# Design review: an antibody Fv against holo-[acyl-carrier-protein] synthase

An arginine projects from a helix at this site on holo-[acyl-carrier-protein] synthase from Streptococcus pneumoniae serotype 4, placing a positive charge beside a patch of aromatic side chains. The binder facing it is an antibody Fv. All structures and binding effects in this review are computed, and none is measured.

Target sequence: MIVGHGIDIEELASIESAVTRHEGFAKRVLTAQEMERFTSLKGRRQIEYLAGRWSAKEAFSKAMGTGISKLGFQDLEVLNNERGAPYFSQAPFSGKIWLSISHTDQFVTASVILEENHES

Starting design: VH: QVQLVQSGAEVKKPGASVKVSCKAFGYTFTKYDLHWVRQAPGQGLEWVGWIEPKKGETKYAQKFQGRVTMTRDTSISTAYMELSRLRSDDTAVYYCARALSPSWPGVLAVWGQGTMVTVSS VL: DIQMTQSPSSVSASVGDRVTIACRASQDIFHFLNWYQQRPGKAPQLLIYAADTLQSGVPSRFSGSGSGTDFTLTINSLQPEDFATYYCQQDLDEPFTFGGGTKLEIK

Computed backbone of the complex, before any changes:
């Protein structure tokens, strides 16, 4: 049973400006493991990665109905599976979490669907 | 009963140094960043810096870089701020403040009572 | 550094009034905006964080709104204990700068 849905859209330029102007921005948003991947990337790929994780975490918080203020960016972690698809490796939800991230040259968007594993 | 208790008022001459303490109660001291904020008489709030108590990492506002040192003693859950080469415009109440959570390290949720530092000739 | 500009610098109001205080950031700070109340002779207290989230124990007559660069604190139905100075603060990037404050006084 689907119990939540959230979407988020972000301008890549806004994320790029934040990371360029603010030394601590990426560290605020990303877990240690995400940060390792972020620092291994360069240029547009690096900005797309950060924007994608930001957007995914915002979308998850909307799907939960709590907003990010009640969670915190560090409570959420998004990694890639063996097929390269993003997934939440860490989140305060015990059911299935469906995540998709897409981008253009200007925007990134994320969609999160929360599904309870139920026997009913 | 999360609480921060600061050391008492200090009167100093220009050129001296002052060291203010902030003792933490009711929470795991090493899990939360601790900030210092000052307020000159009749004026607004001014951020001085933070210390991350587990590793002792610090960040200072550029205005204080080279004059401020923030340290801690994890064995007694106490943070310190030392300000050197004092000037009359360093006269202020100095507050320590704890972050809301590890996820919100810049949100100042718990404040000490403040320590008045007066710098006069 | 991110400059935070509050307006008005002071406001005179009566018990029961609705009061609105503005805060503007010099650059996009997303939702990284906090509000503090300081009563005379006391340490500041956190009212609102993440632009619109009330801290535990804060009365519901307080509300925050905004994102990006323009933010608002609203007090609906002012009470005697609300006469204090209010500060906004950004926590996007160090130094974590405060606005100049808004003193709320009894008319």
């Amino acid at each position: 049973m689907i119990v939540g849905h959230g979407i988020d859209i972000e301008e890549l330029a806004s994320i790029e400006s934040a990371v360029t102007r603010h030394e601590g921005f990426a560290k605020r948003v990303l877990t240690a493991q995400e940060m390792e991947r972020f620092t291994s990337l360069k240029g547009r790929r690096q900005i797309e990665y950060l924007a994608g994780r930001w957007s995914a975490k915002e979308a998850f918080s909307k799907a939960m109905g709590t907003g990010i203020s009640k969670l915190g960016f560090q409570d959420l972690e998004v990694l890639n599976n063996e097929r390269g698809a993003p997934y939440f490796s860490q989140a305060p939800f015990s059911g299935k979490i469906w995540l998709s991230i897409s981008h253009t040259d200007q925007f990134v968007t994320a969609s999160v669907i929360l599904e309870e594993n139920h026997e009913s | 009963q999360v609480q921060l208790v600061q050391s008492g008022a200090e009167v100093k001459k220009p050129g001296a140094s002052v060291k203010v303490s902030c003792k933490a109660f009711g929470y795991t001291f090493t899990k939360y960043d601790l900030h210092w904020v000052r307020q000159a008489p009749g004026q607004g709030l001014e951020w001085v810096g933070w210390i991350e108590p587990k590793k002792g990492e610090t960040k200072y506002a550029q205005k204080f870089q080279g004059r401020v040192t923030m340290t801690r003693d994890t064995s007694i859950s106490t943070a310190y701020m030392e300000l050197s080469r004092l000037r009359s415009d360093d006269t202020a109440v100095y507050y320590c403040a704890r972050a809301l959570s590890p996820s919100w390290p810049g949100v100042l949720a718990v404040w000490g009572q403040g320590t008045m530092v007066t710098v006069s000739s | 550094d991110i400059q935070m500009t509050q307006s008005p610098s002071s406001v005179s109001a009566s018990v029961g009034d609705r009061v609105t205080i503005a805060c503007r950031a010099s650059q996009d700070i997303f939702h990284f905006l906090n509000w503090y109340q300081q009563r005379p002779g006391k340490a500041p207290q956190l009212l609102i964080y993440a632009a619109d989230t009330l801290q535990s124990g804060v009365p519901s007559r307080f509300s925050g709104s905004g994102s990006g660069t323009d933010f608002t604190l609203t007090i609906n139905s002012l009470q005697p204990e609300d006469f204090a100075t209010y500060y906004c603060q950004q926590d996007l990037d160090e130094p974590f700068t405060f606005g100049g404050g808004t003193k709320l006084e009894i008319k």

Binder residues are marked HC for the heavy chain or LC for the light chain, and unmarked residues are the target's. Numbering is sequential along each chain and follows no antibody scheme.

In the starting model, LC D91 forms a salt bridge with the arginine, R28, and LC D93 hydrogen bonds to H22. CDR-L1 covers the aromatic patch of F25, W54 and F73, while CDR-H3 and CDR-L2 meet around S69.

## The periphery and the R28 salt bridge

Predicted binding after K to N at HC position 59 is tentatively unchanged. Neither side chain keeps a stable contact with the target from this CDR-H2 position. Elsewhere, LC Q27 gains a hydrogen bond to R21 and some packing on S14, I68 and G72 is lost, with no clear net effect. The starting design remains the current lead.

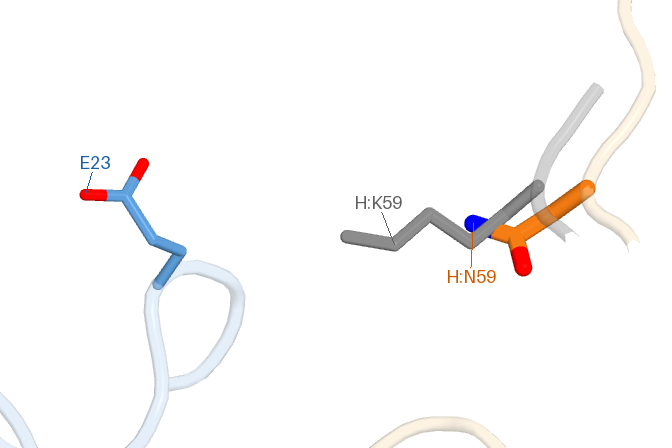
K to N at HC position 59 is shown with E23, with the old side chain gray, the new one orange and the target's residues blue. Only one of the repeated predictions is pictured each time, with dashes for its possible hydrogen bonds; the text goes by what most predictions agree on, which may be fewer bonds.

With D to W at LC position 91, the binder is expected to bind far less tightly. The CDR-L3 aspartate holds R28 through both its charge and its backbone, whereas the tryptophan variant cannot be placed reliably on the target. Lost charge pairing and added bulk are both plausible causes.

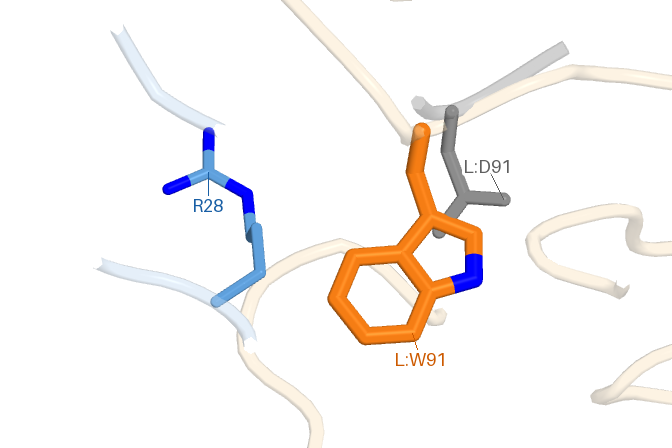
D to W at LC position 91 is shown with R28.

## The CDR-H3 tip, the aromatic patch and H22

When you put W to Q at HC position 104 into the binder, predicted affinity falls. Glutamine keeps the tryptophan's hydrogen bond to the S69 backbone but gives up its packing against I68, S69 and G72. Neighboring HC S103 also lets go of G72 and D75. The hydrogen bond alone appears unable to stand in for the ring.

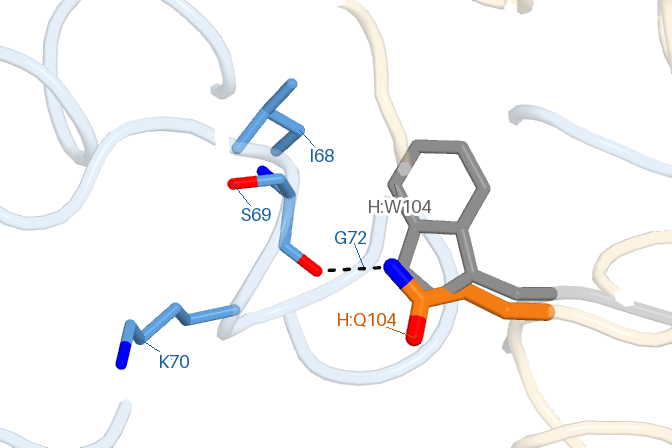
W to Q at HC position 104 is shown with I68, S69, K70 and G72.

Modelled binding after H to I at LC position 31 is slightly improved, tentatively. The CDR-L1 histidine rests against W54, I68 and F73, while isoleucine only grazes E58 and I68, and HC S103 loses its packing on G72. These sparser contacts do not explain the gain. The variant becomes the current lead.

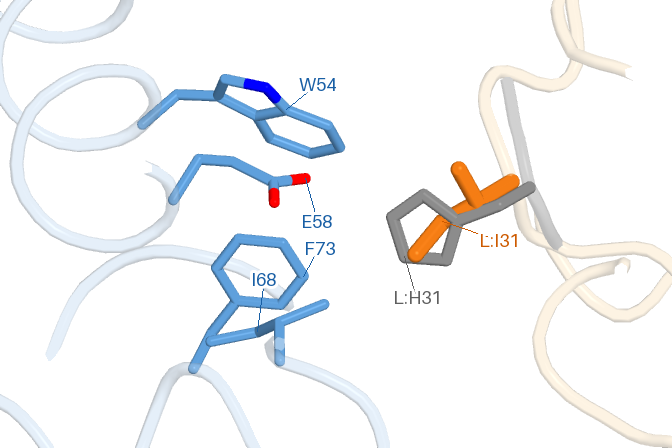
H to I at LC position 31 is shown with W54, E58, I68 and F73.

With W to G at HC position 104, the binder is expected to bind much more weakly. In the current lead, the tryptophan lies against S69 and G72 and bonds to the S69 backbone. Glycine has no side chain for either job and may also loosen the loop. No dependable bound structure emerges.

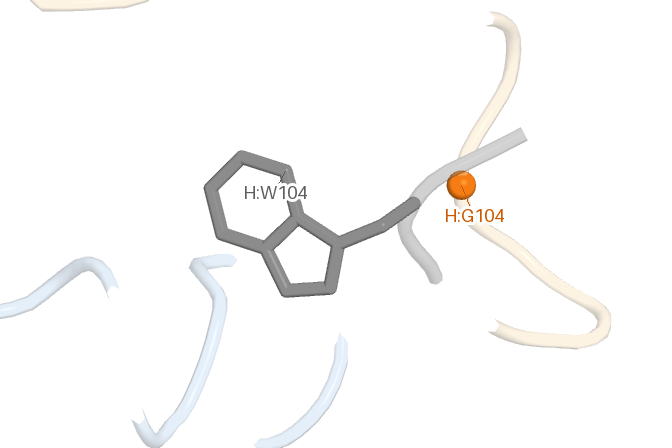
W to G at HC position 104 is shown with the old binder laid onto the new pose and no target residue close enough to draw.

When you put D to L at LC position 93 into the binder, computed affinity falls sharply. The aspartate sits against H22 and hydrogen bonds to it, and with leucine the binding arrangement becomes uncertain. Leucine is similarly branched but nonpolar, which suggests that this part of CDR-L3 needs a polar partner for the histidine.

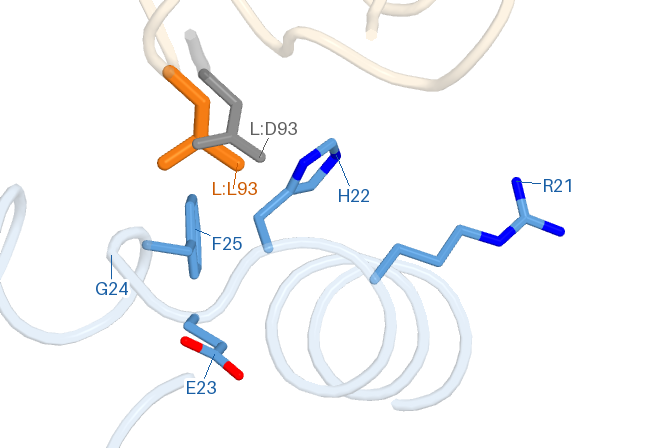
D to L at LC position 93 is shown with R21, H22, E23, G24 and F25.

Predicted binding after W to N at HC position 104 is greatly reduced. The contacts with S69 and G72 give way to a complex too uncertain to interpret. Asparagine can donate a hydrogen bond, but it is shorter than glutamine and probably supplies neither the reach nor the surface of tryptophan.

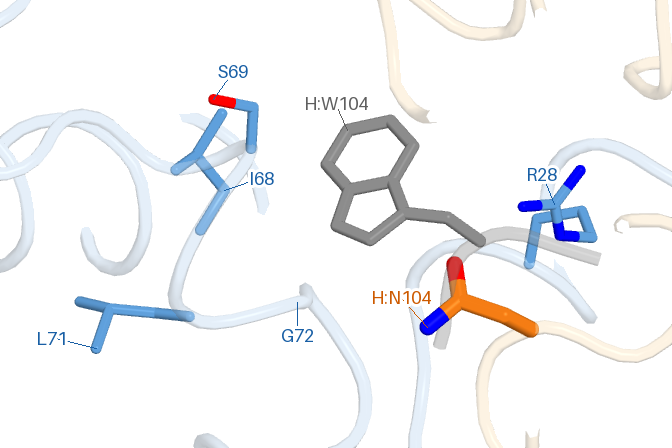
W to N at HC position 104 is shown with R28, I68, S69, L71 and G72.

With F to I at LC position 30, the binder is expected to hold the target far less tightly. The CDR-L1 phenylalanine nestles among S14, I15, A18, F25 and W54, and the isoleucine variant finds no convincing fit. Hydrophobicity alone seems insufficient, perhaps because a shorter, branched side chain cannot span the space that the flat ring fills.

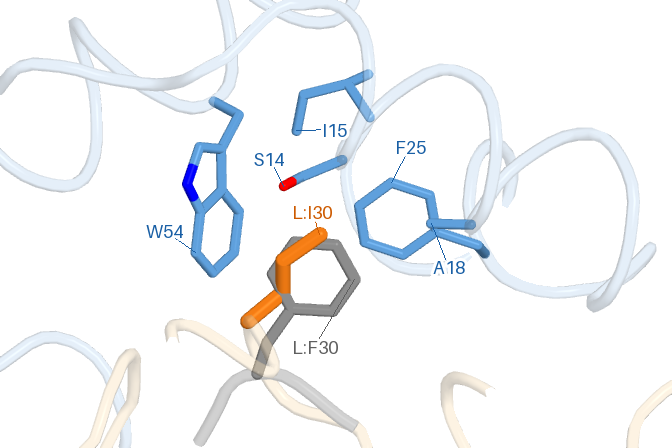
F to I at LC position 30 is shown with S14, I15, A18, F25 and W54.

When you put W to L at HC position 104 into the binder, predicted affinity drops steeply. Leucine offers some nonpolar surface, but it is smaller than the ring covering S69 and G72, and its side chain cannot bond to the S69 backbone. Either deficit could matter, as the model is too uncertain to separate them.

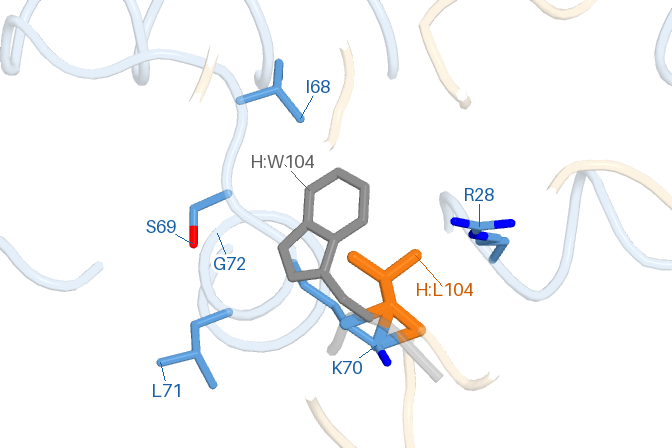
W to L at HC position 104 is shown with R28 and the stretch from I68 to G72.

## The polar rim at D75, H22 and S69

Computed binding after S to N at HC position 103 is improved, tentatively. The CDR-H3 serine hydrogen bonds to D75, while asparagine in this model lies against G72, which HC W104 stops touching. The longer side chain may fit this turn of the target better, although the exchange of contacts does not settle the reason. The edit joins LC I31 in the current lead.

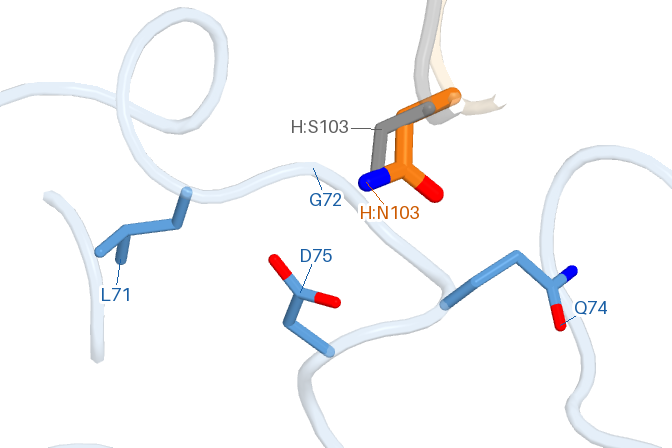
S to N at HC position 103 is shown with L71, G72, Q74 and D75.

With D to T at LC position 93, the binder is expected to bind less tightly. Threonine still touches H22, but its hydrogen bond goes to the E23 backbone instead. The bonds from LC Q27 to R21 and LC D28 to S14 also disappear. A hydroxyl seems to be only a partial substitute for the carboxylate.

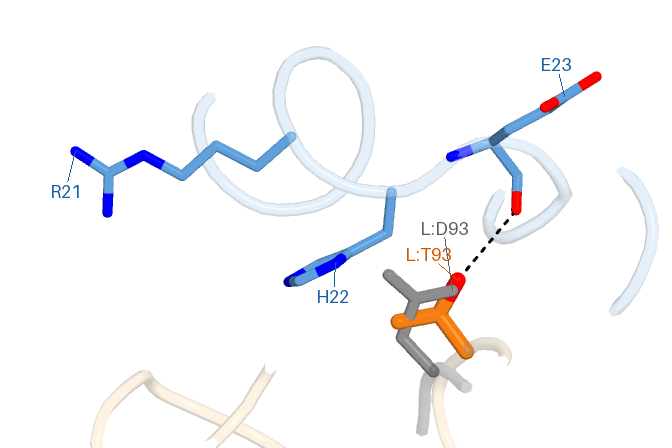
D to T at LC position 93 is shown with R21, H22 and E23.

When you put A to N at LC position 50 into the binder, predicted affinity rises. The CDR-L2 alanine hardly reaches S69, whereas asparagine rests against it and adds a hydrogen bond. HC W104 also gains packing on G72 and F73. The amide suits a small polar partner and may help seat the tryptophan. This edit is carried into the current lead.

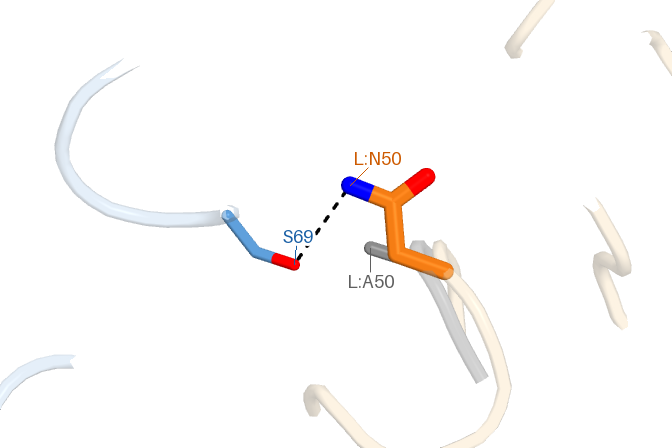
A to N at LC position 50 is shown with S69.

## R28 and the surface around G72

Modelled binding after D to W at LC position 91, now tried in the updated lead, is again greatly reduced. The aspartate's salt bridge and backbone hydrogen bond to R28 give way to an unreliable complex. The edits gathered elsewhere apparently cannot compensate for this replacement.

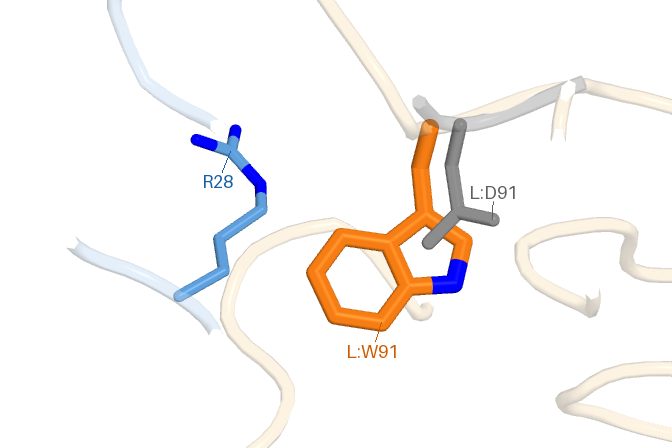
D to W at LC position 91 is shown beside R28.

With N to S at HC position 103, the binder is expected to bind less tightly. In the current lead, the asparagine both touches G72 and hydrogen bonds to D75, while the restored serine only brushes L71, G72 and D75. This reversal agrees with the forward edit and supports the idea that the longer polar side chain fits better.

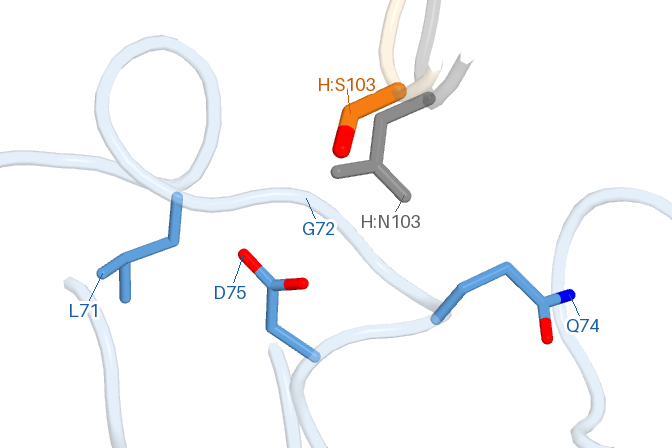
N to S at HC position 103 is shown with L71, G72, Q74 and D75.

When you put W to M at HC position 104 into the binder, computed affinity falls a long way. The tryptophan now contacts I68, S69, G72 and F73 and keeps its bond to the S69 backbone. The methionine variant has no trustworthy placement, suggesting that a flexible nonpolar chain cannot replace a rigid ring carrying a hydrogen bond donor.

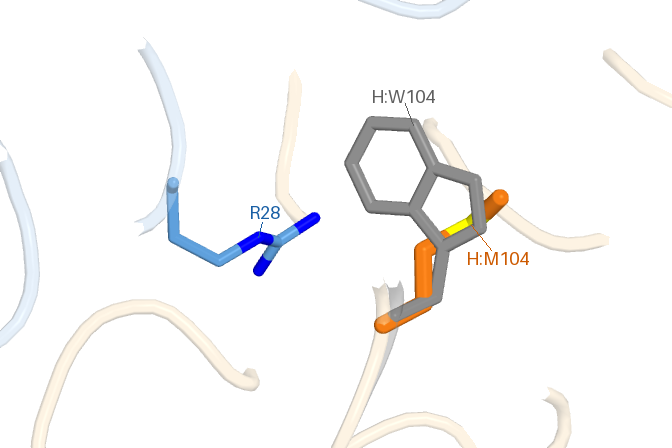
W to M at HC position 104 is shown with R28, the old binder laid onto the new pose.

## The light chain over W54 and H22

Predicted binding after I to W at LC position 31 is tentatively unchanged. Isoleucine only skims I68, while tryptophan presses against W54, I68 and F73 and hydrogen bonds to E58. However, HC N103 loses its bond to D75, HC W104 leaves G72 and LC I2 leaves H22. The gains and losses may cancel, and the current lead keeps isoleucine.

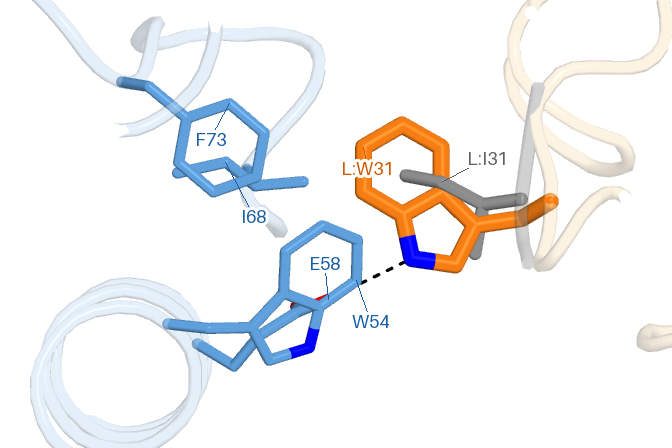
I to W at LC position 31 is shown with W54, E58, I68 and F73.

With D to T at LC position 93, this time alongside LC N50, the binder is again expected to bind less tightly. Threonine stays against H22 without hydrogen bonding to it, and a new bond from HC N103 to the L71 backbone does not make up the difference. Both threonine variants lack this bond to H22, which makes its loss a likely cause.

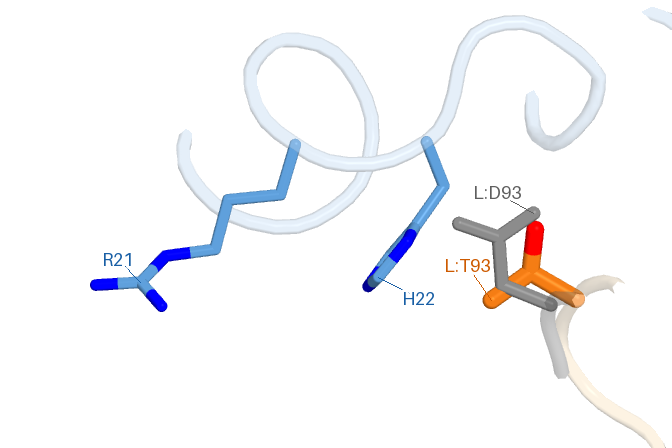
D to T at LC position 93 is shown with R21 and H22.

When you put F to D at LC position 32 into the binder, predicted affinity falls sharply. The CDR-L1 phenylalanine lies against R28 and W54, and the aspartate variant yields no credible bound arrangement. Although an acid could in principle pair with R28, this edit removes the ring and probably places a charge against W54, near an arginine already paired with LC D91.

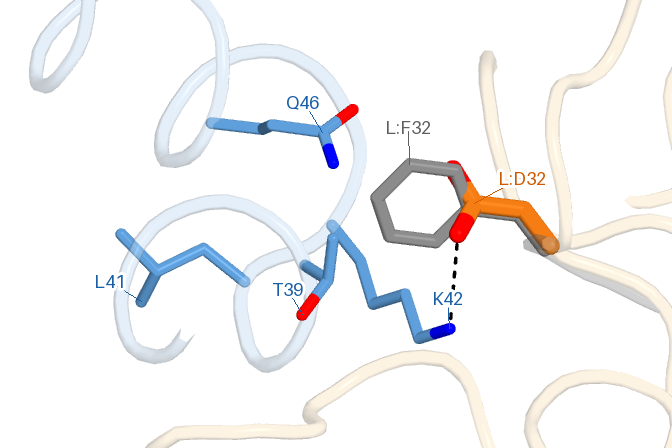
F to D at LC position 32 is shown with T39, L41, K42 and Q46, the old binder laid onto the new pose.

## The whole interface

The best design overall carries H to I at LC position 31, S to N at HC position 103 and A to N at LC position 50. It is predicted to bind far better than the starting design, with moderate confidence in the modelled interface.

Final design: VH: QVQLVQSGAEVKKPGASVKVSCKAFGYTFTKYDLHWVRQAPGQGLEWVGWIEPKKGETKYAQKFQGRVTMTRDTSISTAYMELSRLRSDDTAVYYCARALSPNWPGVLAVWGQGTMVTVSS VL: DIQMTQSPSSVSASVGDRVTIACRASQDIFIFLNWYQQRPGKAPQLLIYNADTLQSGVPSRFSGSGSGTDFTLTINSLQPEDFATYYCQQDLDEPFTFGGGTKLEIK

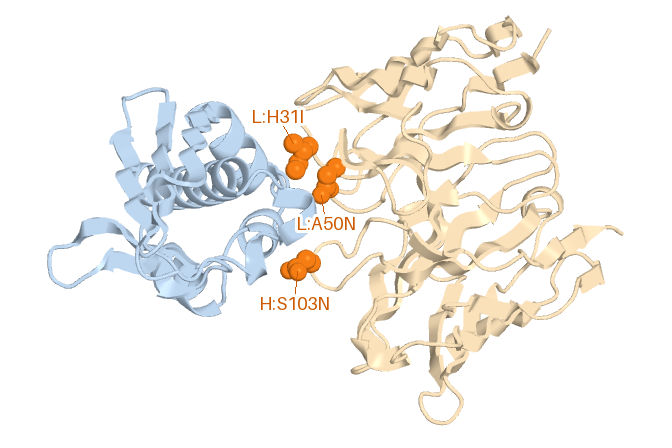
The final complex is shown with the target pale blue, the binder pale orange and the side chains that differ from the start as orange spheres.

The predictions favor an interface carried by aromatic rings and aspartates. HC W104 supplies a broad surface along I68, S69, G72 and F73, together with a hydrogen bond to the S69 backbone. LC F30 fills the space by I15, F25 and W54, and LC F32 covers R28 and W54. LC D91 pairs with R28, while LC D93 hydrogen bonds to H22.

Around that core, the models prefer asparagine to alanine at LC position 50, facing S69, and to serine at HC position 103, facing G72 and D75. LC position 31 is more permissive, with isoleucine slightly ahead of histidine and about level with tryptophan, so extra contact there need not help. HC position 59 accepts lysine or asparagine about equally.

The predictions argue against smaller side chains at HC position 104, whether polar or nonpolar, and against trading the rings of LC F30 and LC F32 for a branched aliphatic chain and an acid, respectively. They also disfavor a bulky ring in place of LC D91, and replacements for LC D93 that give up its hydrogen bond to H22.